Student: The target is ribosomal protein eL8/eL30/eS12/Gadd45 domain-containing protein, from unclassified Candidatus Altiarchaeales.

Target sequence, possibly a single domain: MKKLTKNLDIMLKTGEALMGSNSVMKRLLTGKAKLVLFTENCPDDIKERVVYYSRLAKTPCHEIKASSLELGSMCKTQYPVSVMAIINQGDSEITELFK

Starting antibody Fv, each chain numbered sequentially: VH: QVQLQQSGPGLVKPSGTLSLTCAVSGASIDEYNDESWVRQSPGRGLEWIGGITGLGKTYYSPSLKSRVTMSVDQPKNQFSLHLTSVTAADTAVYYCARGEVGNFYWGQGTLVTVSS VL: DIQLTQSPSSLSVSVGDRVTITCRASQAIDLFLAWYQQKPGKAPKLLLYAVDTLQSGVPSRFSGSGSGTDFTLTISSLQPEDFATYYCQHYFRKLFFGGGTKVEIK

The predicted pose of the binder on its target:
């Protein structure tokens, strides 16, 4: 949790991410992402689609032990975030946390 | 460049078994992509028959499930369709297809005629 | 299972016309919606994927739009080579196809 929060902060300052299921799915279908994260409370239908399309796009996809409110807070958004994609990790080590 | 090459007989006797094979080049049959068979009767639209993953998990059209078997030969990078108890209604052009994110690849098509 | 309903089933049009073809899904679908062109004796050719993304080599007169259950393919100015049958497709484990729209010369 603390390592994830630190790496997200660095990634958002020096890298690029997409937040929200629609933005993440569009990116998976048309481009490349480095990593997809979804929360423990991500709705089942969204989780199923995100996992399936991440597999087709050959993009690593992981559940994090956080709620959508917690992930939104870590990313300093004014809304819950159930799904996010890391496009460019920047100076963070966020991709290493899941390997 | 991904290419799909179909092979198999174009004439099958009624009550016999339709058997087709699709060879994939330029990509591996693996756990990430699904391989499919689709057919098209003259004057009709495209009909999905079934799909198979590189790990051998199959998904069949409900209307054909009782007569369809698909398999993967990973060493040869090929996947196959078997449709049993064929009738004239099974006469169609059969396509293999590979779904990737951002693209679909199609075989050249094989006209299979069910006739005595 | 998802049903895709295309309309119209056929069109009689002239070169230069703007053509609009619709595809309606029986339930909301994600962005994996593709459009294909098929000419007699040929395999289907992918035109657009992800609703509005043009496949490489496809002319810019083809465009797509839509969300949820309603999707469209537009040909801004029909060319002689565009007379064909067009299909929409959704892919999520299974392949779901529309019934096709035949675009014919008037």
């Amino acid at each position: 949790m603390k390592k994830l929060t630190k790496n997200l902060d660095i990634m958002l300052k020096t890298g690029e991410a997409l937040m929200g299921s629609n933005s993440v799915m569009k990116r998976l279908l048309t481009g490349k992402a480095k990593l997809v994260l979804f929360t423990e409370n991500c709705p089942d239908d969204i989780k199923e689609r995100v996992v399936y399309y991440s597999r087709l796009a050959k993009t690593p996809c992981h559940e994090i032990k956080a709620s959508s409110l917690e992930l939104g807070s870590m990313c300093k958004t004014q809304y819950p975030v159930s799904v996010m994609a890391i496009i460019n990790q920047g100076d963070s080590e966020i991709t290493e946390l899941f390997k | 460049q991904v290419q799909l090459q179909q092979s198999g007989p174009g004439l099958v006797k009624p009550s016999g078994t339709l058997s087709l094979t699709c060879a994939v080049s330029g990509a591996s049959i693996d756990e990430y992509n699904d391989e499919s068979w689709v057919r098209q009767s003259p004057g009709r639209g495209l009909e999905w028959i079934g799909g198979i993953t590189g790990l051998g998990k199959t998904y069949y059209s409900p209307s054909l499930k009782s007569r369809v078997t698909m398999s993967v030969d990973q060493p040869k990078n090929q996947f196959s369709l078997h449709l049993t108890s064929v009738t004239a209604a099974d006469t169609a052009v059969y396509y293999c297809a590979r779904g990737e994110v951002g693209n679909f690849y199609w075989g050249q098509g094989t006209l299979v005629t069910v006739s005595s | 299972d998802i049903q895709l309903t295309q309309s119209p089933s056929s069109l009689s049009v002239s070169v230069g016309d703007r053509v609009t073809i619709t595809c309606r899904a029986s339930q909301a679908i994600d962005l994996f919606l593709a459009w294909y062109q098929q000419k007699p004796g040929k395999a289907p050719k992918l035109l657009l994927y992800a609703v509005d993304t043009l496949q490489s080599g496809v002319p810019s007169r083809f465009s797509g739009s839509g969300s949820g259950t309603d999707f469209t393919l537009t040909i801004s100015s029909l060319q002689p080579e565009d007379f064909a049958t067009y299909y929409c497709q959704h892919y999520f484990r299974k392949l779901f196809f529309g019934g096709g729209t035949k675009v014919e010369i008037k």

All structures and binding outcomes here are computational estimates, and none has been measured.

The first trial combines heavy Gly99→Ile and light Tyr91→Phe. How does it fare?

Tutor: It comes out ahead in the prediction and becomes the incumbent. Light 91 gives up a hydrogen bond to target Tyr52, but the phenylalanine lies against target Tyr52, Tyr53 and Leu56 and keeps the backbone hydrogen bond to Tyr53. A nonpolar ring plausibly suits that patch. Heavy 99 only grazes target Leu56, before and after. Neither substitution can be credited alone.

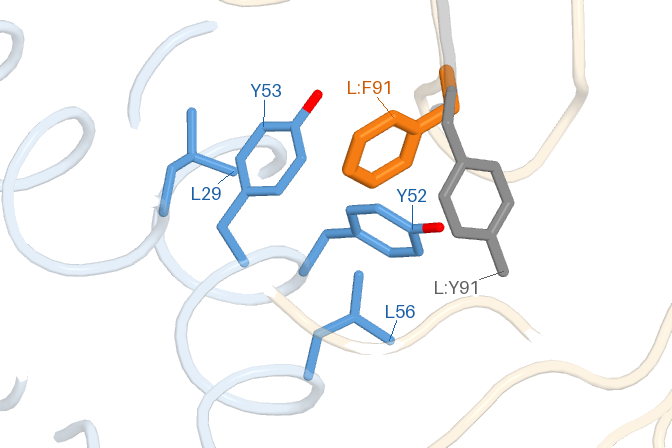
Light Tyr91→Phe is shown with the old side chain gray, the new one orange, and target Leu29, Tyr52, Tyr53 and Leu56 blue. These views use one predicted model apiece and draw its polar contacts as dashes; the discussion ignores those that don't recur across predictions.

Student: What about heavy Tyr32→Pro with light Phe92→Trp?

Tutor: The calculation disfavors them. Tryptophan meets the same target residues as phenylalanine, while neighboring light Arg93 loses its backbone hydrogen bond to target Tyr52. Proline rests on target Arg55 instead of Lys58, and heavy Glu31 trades a backbone hydrogen bond to Arg55 for a salt bridge with Lys58. Either disturbance could be responsible.

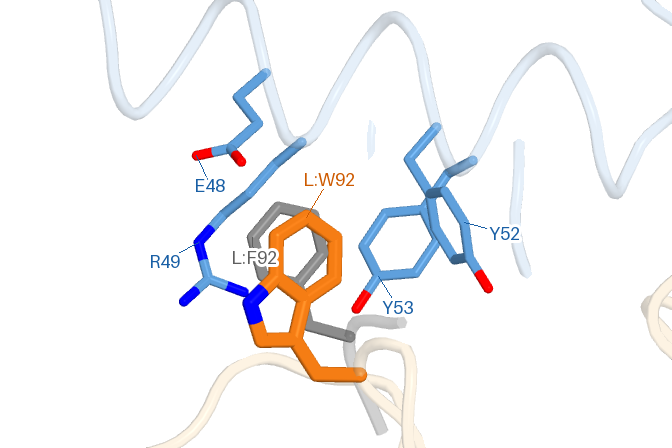
Light Phe92→Trp is shown beside target Glu48, Arg49, Tyr52 and Tyr53.

Student: And heavy Val101→Met with heavy Gly102→Ala?

Tutor: This pair is favored by the calculation, so both join the incumbent. Valine in heavy CDR3 touched target Leu29, Leu56 and Ala57; the longer, flexible methionine also reaches Leu28 and Tyr53. Heavy 102 still just brushes target Leu29. Fuller coverage of this hydrophobic patch may outweigh the light chain's lost contact with target Thr30.

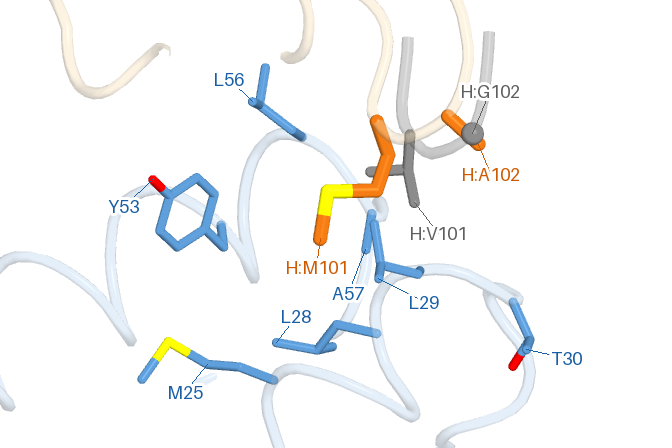
Heavy Val101→Met and Gly102→Ala are shown near target Leu28, Leu29, Tyr53, Leu56 and Ala57.

Student: What does heavy Ile99→Asp do?

Tutor: It falls far behind in the prediction. Both side chains merely skim target Leu56, and light Asp52 even gains a salt bridge with target Lys26, so the contacts don't explain it. My inference is that a carboxylate is costly in these nonpolar surroundings.

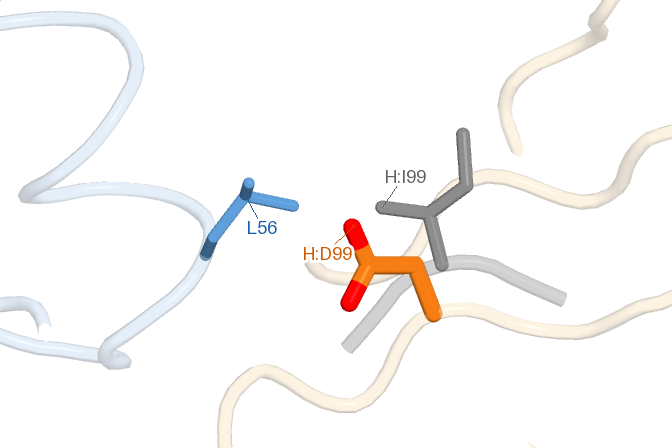
Heavy Ile99→Asp is shown near target Leu56.

Student: Suppose heavy Tyr32→Phe accompanies light Phe92→Trp.

Tutor: That is strongly disfavored by the calculation. Heavy 32 lies against target Arg55 and Lys58 but loses its backbone hydrogen bond to Arg55. Tryptophan again finds no new partners, and salt bridges gained elsewhere don't rescue the design. Both trials with this tryptophan lose, though each also changes heavy 32.

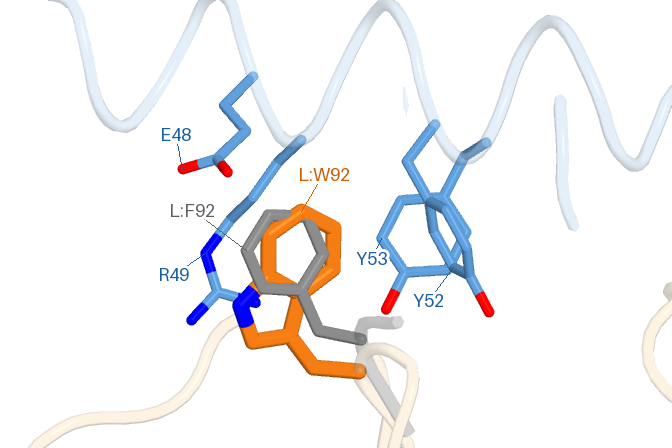
Light Phe92→Trp is shown among target Glu48, Arg49, Tyr52 and Tyr53.

Student: How do light Asp30→Leu and light His90→Asp do?

Tutor: They come out far behind in the prediction. The salt bridge to target Arg49 moves from light 30 to light 90, leaving the leucine with little contact. Heavy Met101 also slips off target Leu28 and Tyr53, and light Leu31 off target Lys26. Relocating the charge apparently cannot make up for the looser fit.

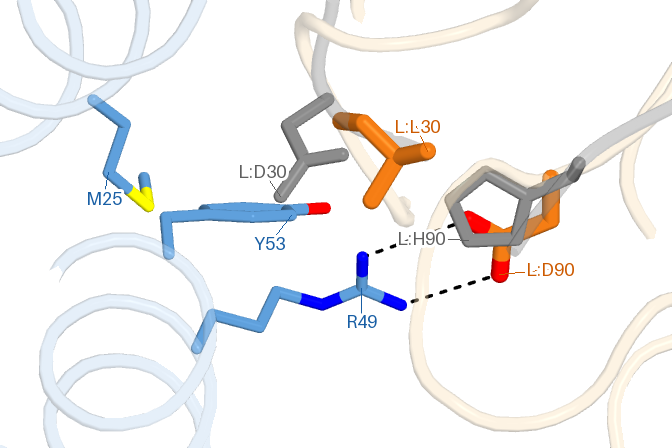
Light Asp30→Leu and His90→Asp are shown with target Met25, Arg49 and Tyr53.

Student: What about heavy Tyr32→Gly alone?

Tutor: The calculation disfavors it. Tyrosine in heavy CDR1 leaned on target Lys58 and made a backbone hydrogen bond to target Arg55; glycine keeps only faint contact. Removing the ring probably costs packing and makes the loop more flexible.

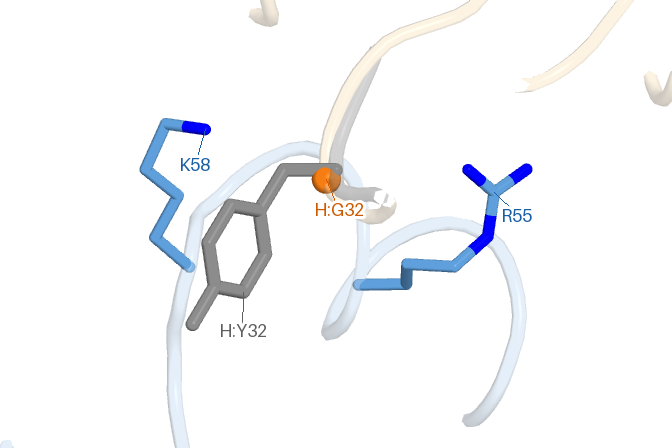
Heavy Tyr32→Gly is shown beside target Arg55 and Lys58.

Student: Next is light Leu31→Asn with light Phe32→Leu.

Tutor: The prediction puts this far behind the incumbent. Asparagine loses the contact leucine had with target Lys26. At light 32, the smaller leucine keeps target Leu29 and Tyr53 but no longer reaches Met25. Both remove nonpolar surface from light CDR1, a likely reason for the drop.

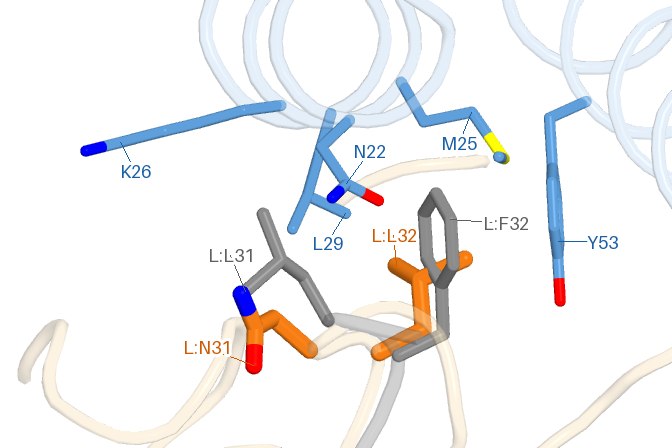
Light Leu31→Asn and Phe32→Leu are shown near target Met25, Lys26, Leu29 and Tyr53.

Student: And heavy Ile99→Phe with light Arg93→Leu?

Tutor: They come out behind in the prediction. Leucine still touches target Tyr52, but the arginine's backbone hydrogen bond there and its salt bridge with target Glu48 are gone. Heavy Phe99 makes no consistent target contact. The lost charge pair is a reasonable suspect, although the bulky ring could also hurt.

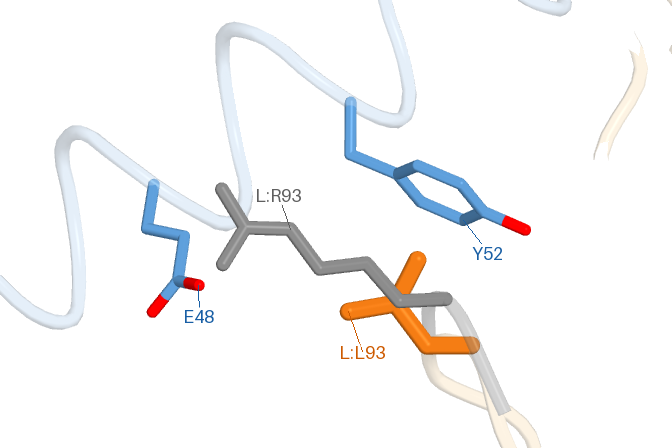
Light Arg93→Leu is shown with target Glu48 and Tyr52.

Student: What happens with light Leu31→Glu and light Phe92→Tyr?

Tutor: The calculation heavily disfavors them. Glutamate forms a salt bridge with target Lys26, but tyrosine loses touch with target Glu48. Light Phe32 also leaves target Met25, and light Phe91 stops resting against target Tyr53. An exposed salt bridge competes with water, so it may be poor payment for that packing.

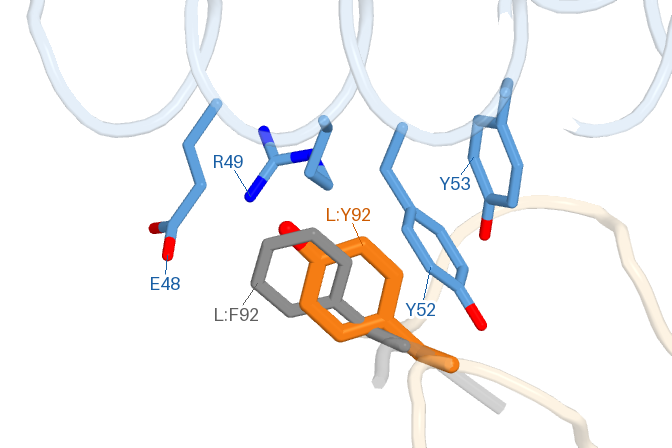
Light Phe92→Tyr is shown beside target Glu48, Arg49, Tyr52 and Tyr53.

Student: How about heavy Ile99→Val with light Asp30→Phe?

Tutor: The design comes out about level in the prediction, and the incumbent stays. Valine grazes target Leu56 as isoleucine did. Phenylalanine replaces the salt bridge to target Arg49 with packing against Met25, Ile46 and Arg49. That bridge therefore seems replaceable if enough contact takes its place, which the earlier leucine did not supply.

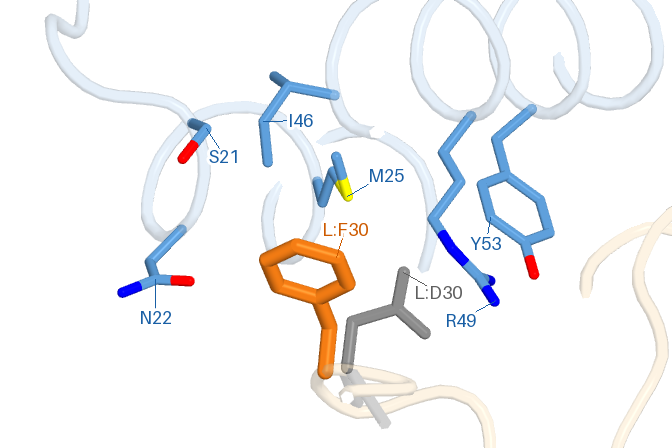
Light Asp30→Phe is shown near target Met25, Ile46 and Arg49.

Student: Then light Phe91→Trp with light Phe92→Tyr?

Tutor: These are disfavored by the calculation. Tryptophan keeps the backbone hydrogen bond to target Tyr53 but lies against Leu29 instead of Tyr52, Tyr53 and Leu56, suggesting it is too large for the old spot. The tyrosine at light 92 has the same partners as phenylalanine.

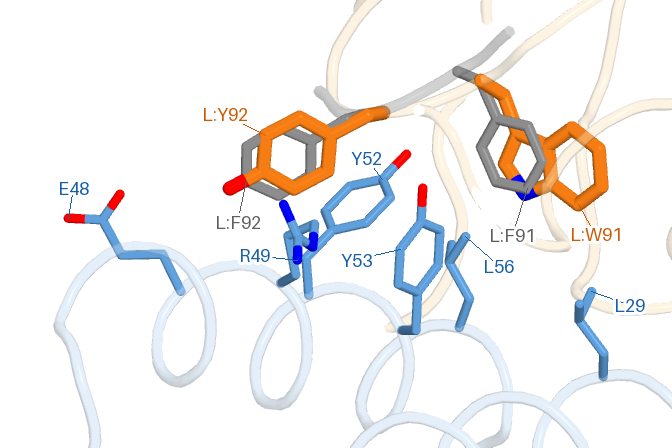
Light Phe91→Trp and Phe92→Tyr are shown with target Leu29, Glu48, Arg49, Tyr52, Tyr53 and Leu56.

Student: What of heavy Asp34→Leu with light His90→Ile?

Tutor: They land far behind in the prediction, and the complex is too uncertain to read new contacts from. Heavy Asp34 had a salt bridge with target Arg55 and a hydrogen bond to target Tyr52, neither of which a leucine side chain can make. Light His90 had little target contact but might support its loop, so the cause remains open.

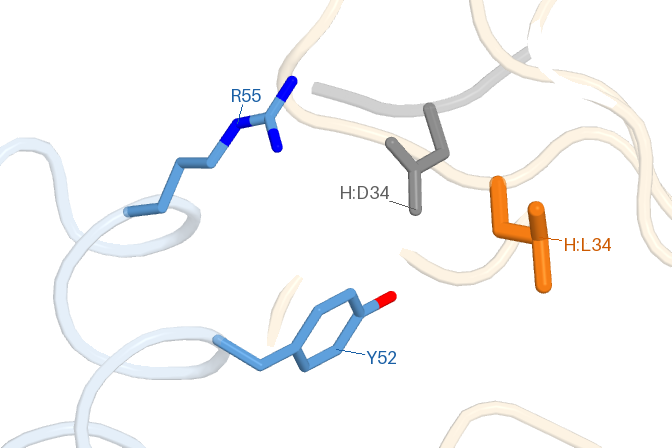
Heavy Asp34→Leu is shown near target Tyr52 and Arg55.

Student: And heavy Thr53→Val by itself?

Tutor: The calculation favors it, making this the incumbent. Threonine in heavy CDR2 hardly reached target Arg55, whereas valine sits against target Tyr52, as heavy Asp34 now does too. Swapping a hydroxyl for a methyl likely suits the aromatic ring. The gain comes despite heavy Tyr32 losing its backbone hydrogen bond to target Arg55.

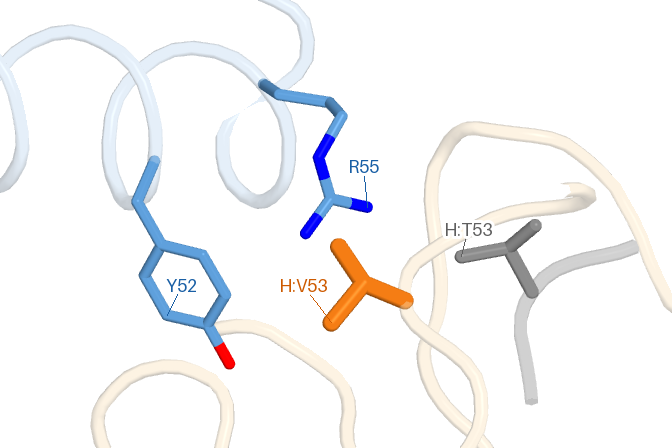
Heavy Thr53→Val is shown by target Tyr52 and Arg55, with the old binder laid onto the new pose.

Student: What about heavy Ala102→Leu with light Leu31→Ile?

Tutor: They come out ahead in the prediction and are both carried forward. Alanine had no lasting contact, but leucine covers target Leu28, Leu29, Tyr53, Leu56 and Ala57. It takes over much of that patch from heavy Met101, which now forms a backbone-to-backbone hydrogen bond with target Leu56. Heavy Asp34 and Ile99 also close against that leucine. Light Ile31 adds target Asn22 and Met25 to its Lys26 contact. Both substitutions plausibly improve packing, but their shares can't be separated.

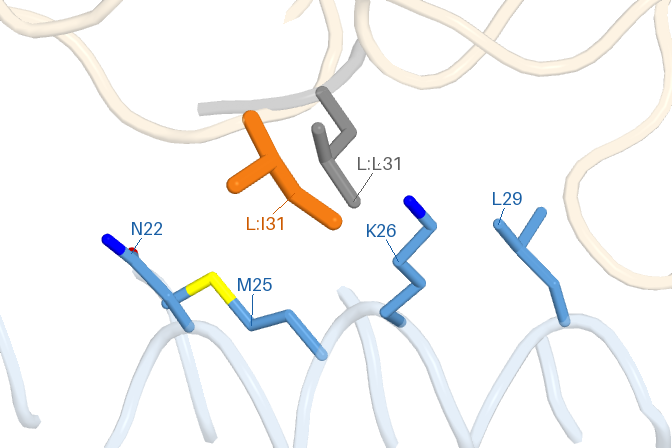
Light Leu31→Ile is shown with target Asn22, Met25, Lys26 and Leu29.

Student: And heavy Asn33→His?

Tutor: It is disfavored by the calculation. Either side chain makes only glancing contact around target Arg55 and Leu56. Heavy Tyr32 regains its backbone hydrogen bond to Arg55 but stops packing against it, heavy Asp34 and Ile99 pull away from Leu56, and heavy Met101 returns to target Leu28 and Leu29. The larger ring may act indirectly, by shifting its neighbors.

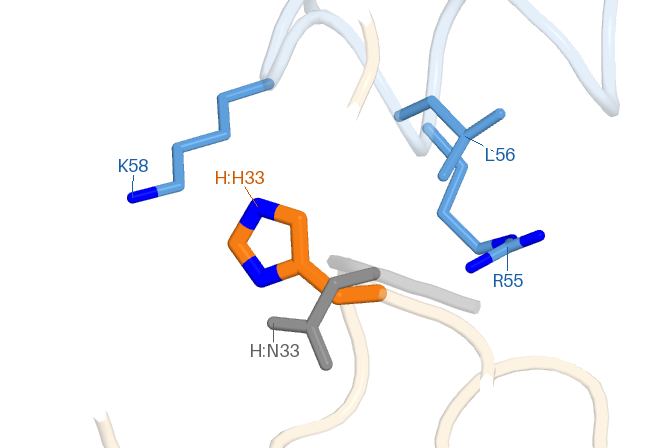
Heavy Asn33→His is shown near target Arg55, Leu56 and Lys58.

Student: Which design is best overall?

Tutor: The incumbent, which comes out far ahead of the start in the prediction, with a confidently modelled interface. It carries heavy Thr53→Val, Gly99→Ile, Val101→Met and Gly102→Leu, plus light Leu31→Ile and Tyr91→Phe.

Final sequences: VH: QVQLQQSGPGLVKPSGTLSLTCAVSGASIDEYNDESWVRQSPGRGLEWIGGIVGLGKTYYSPSLKSRVTMSVDQPKNQFSLHLTSVTAADTAVYYCARIEMLNFYWGQGTLVTVSS VL: DIQLTQSPSSLSVSVGDRVTITCRASQAIDIFLAWYQQKPGKAPKLLLYAVDTLQSGVPSRFSGSGSGTDFTLTISSLQPEDFATYYCQHFFRKLFFGGGTKVEIK

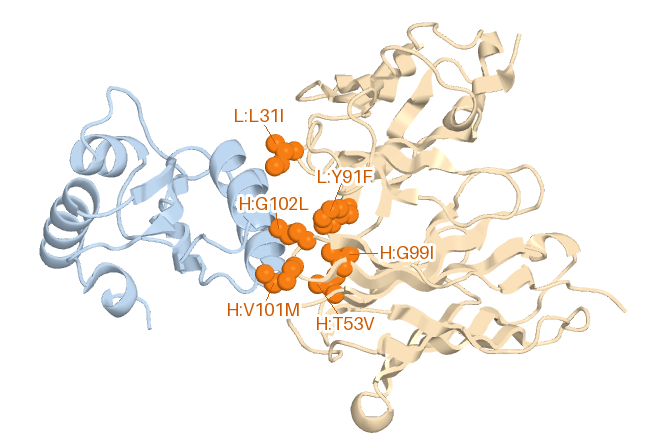
The final complex shows the target in pale blue, the binder in pale orange, and side chains that differ from the start as orange spheres.

Student: So what does this target want from a binder?

Tutor: The predictions favor well-fitted nonpolar side chains across its helical face. Heavy Leu102 covers the patch around target Leu28, Leu29, Tyr53 and Leu56, with heavy Met101 and Ile99 alongside. Light Phe91 and Phe92 lie against target Tyr52 and Tyr53, heavy Val53 meets Tyr52, and light Ile31 and Phe32 cover the area around target Met25.

Around that core, the favored design keeps heavy Tyr32 against target Arg55 and Lys58, and pairs heavy Asp34 with target Arg55, light Arg93 with target Glu48, and light Asp30 with target Arg49, though phenylalanine seems tolerated at light 30.

The predictions argue against aspartate at heavy 99, glycine at heavy 32 and histidine at heavy 33. Less certainly, since these changes came in pairs, they discourage larger rings at light 91 and 92, polar side chains at light 31, a smaller one at light 32, and replacing heavy Asp34, light His90 or light Arg93.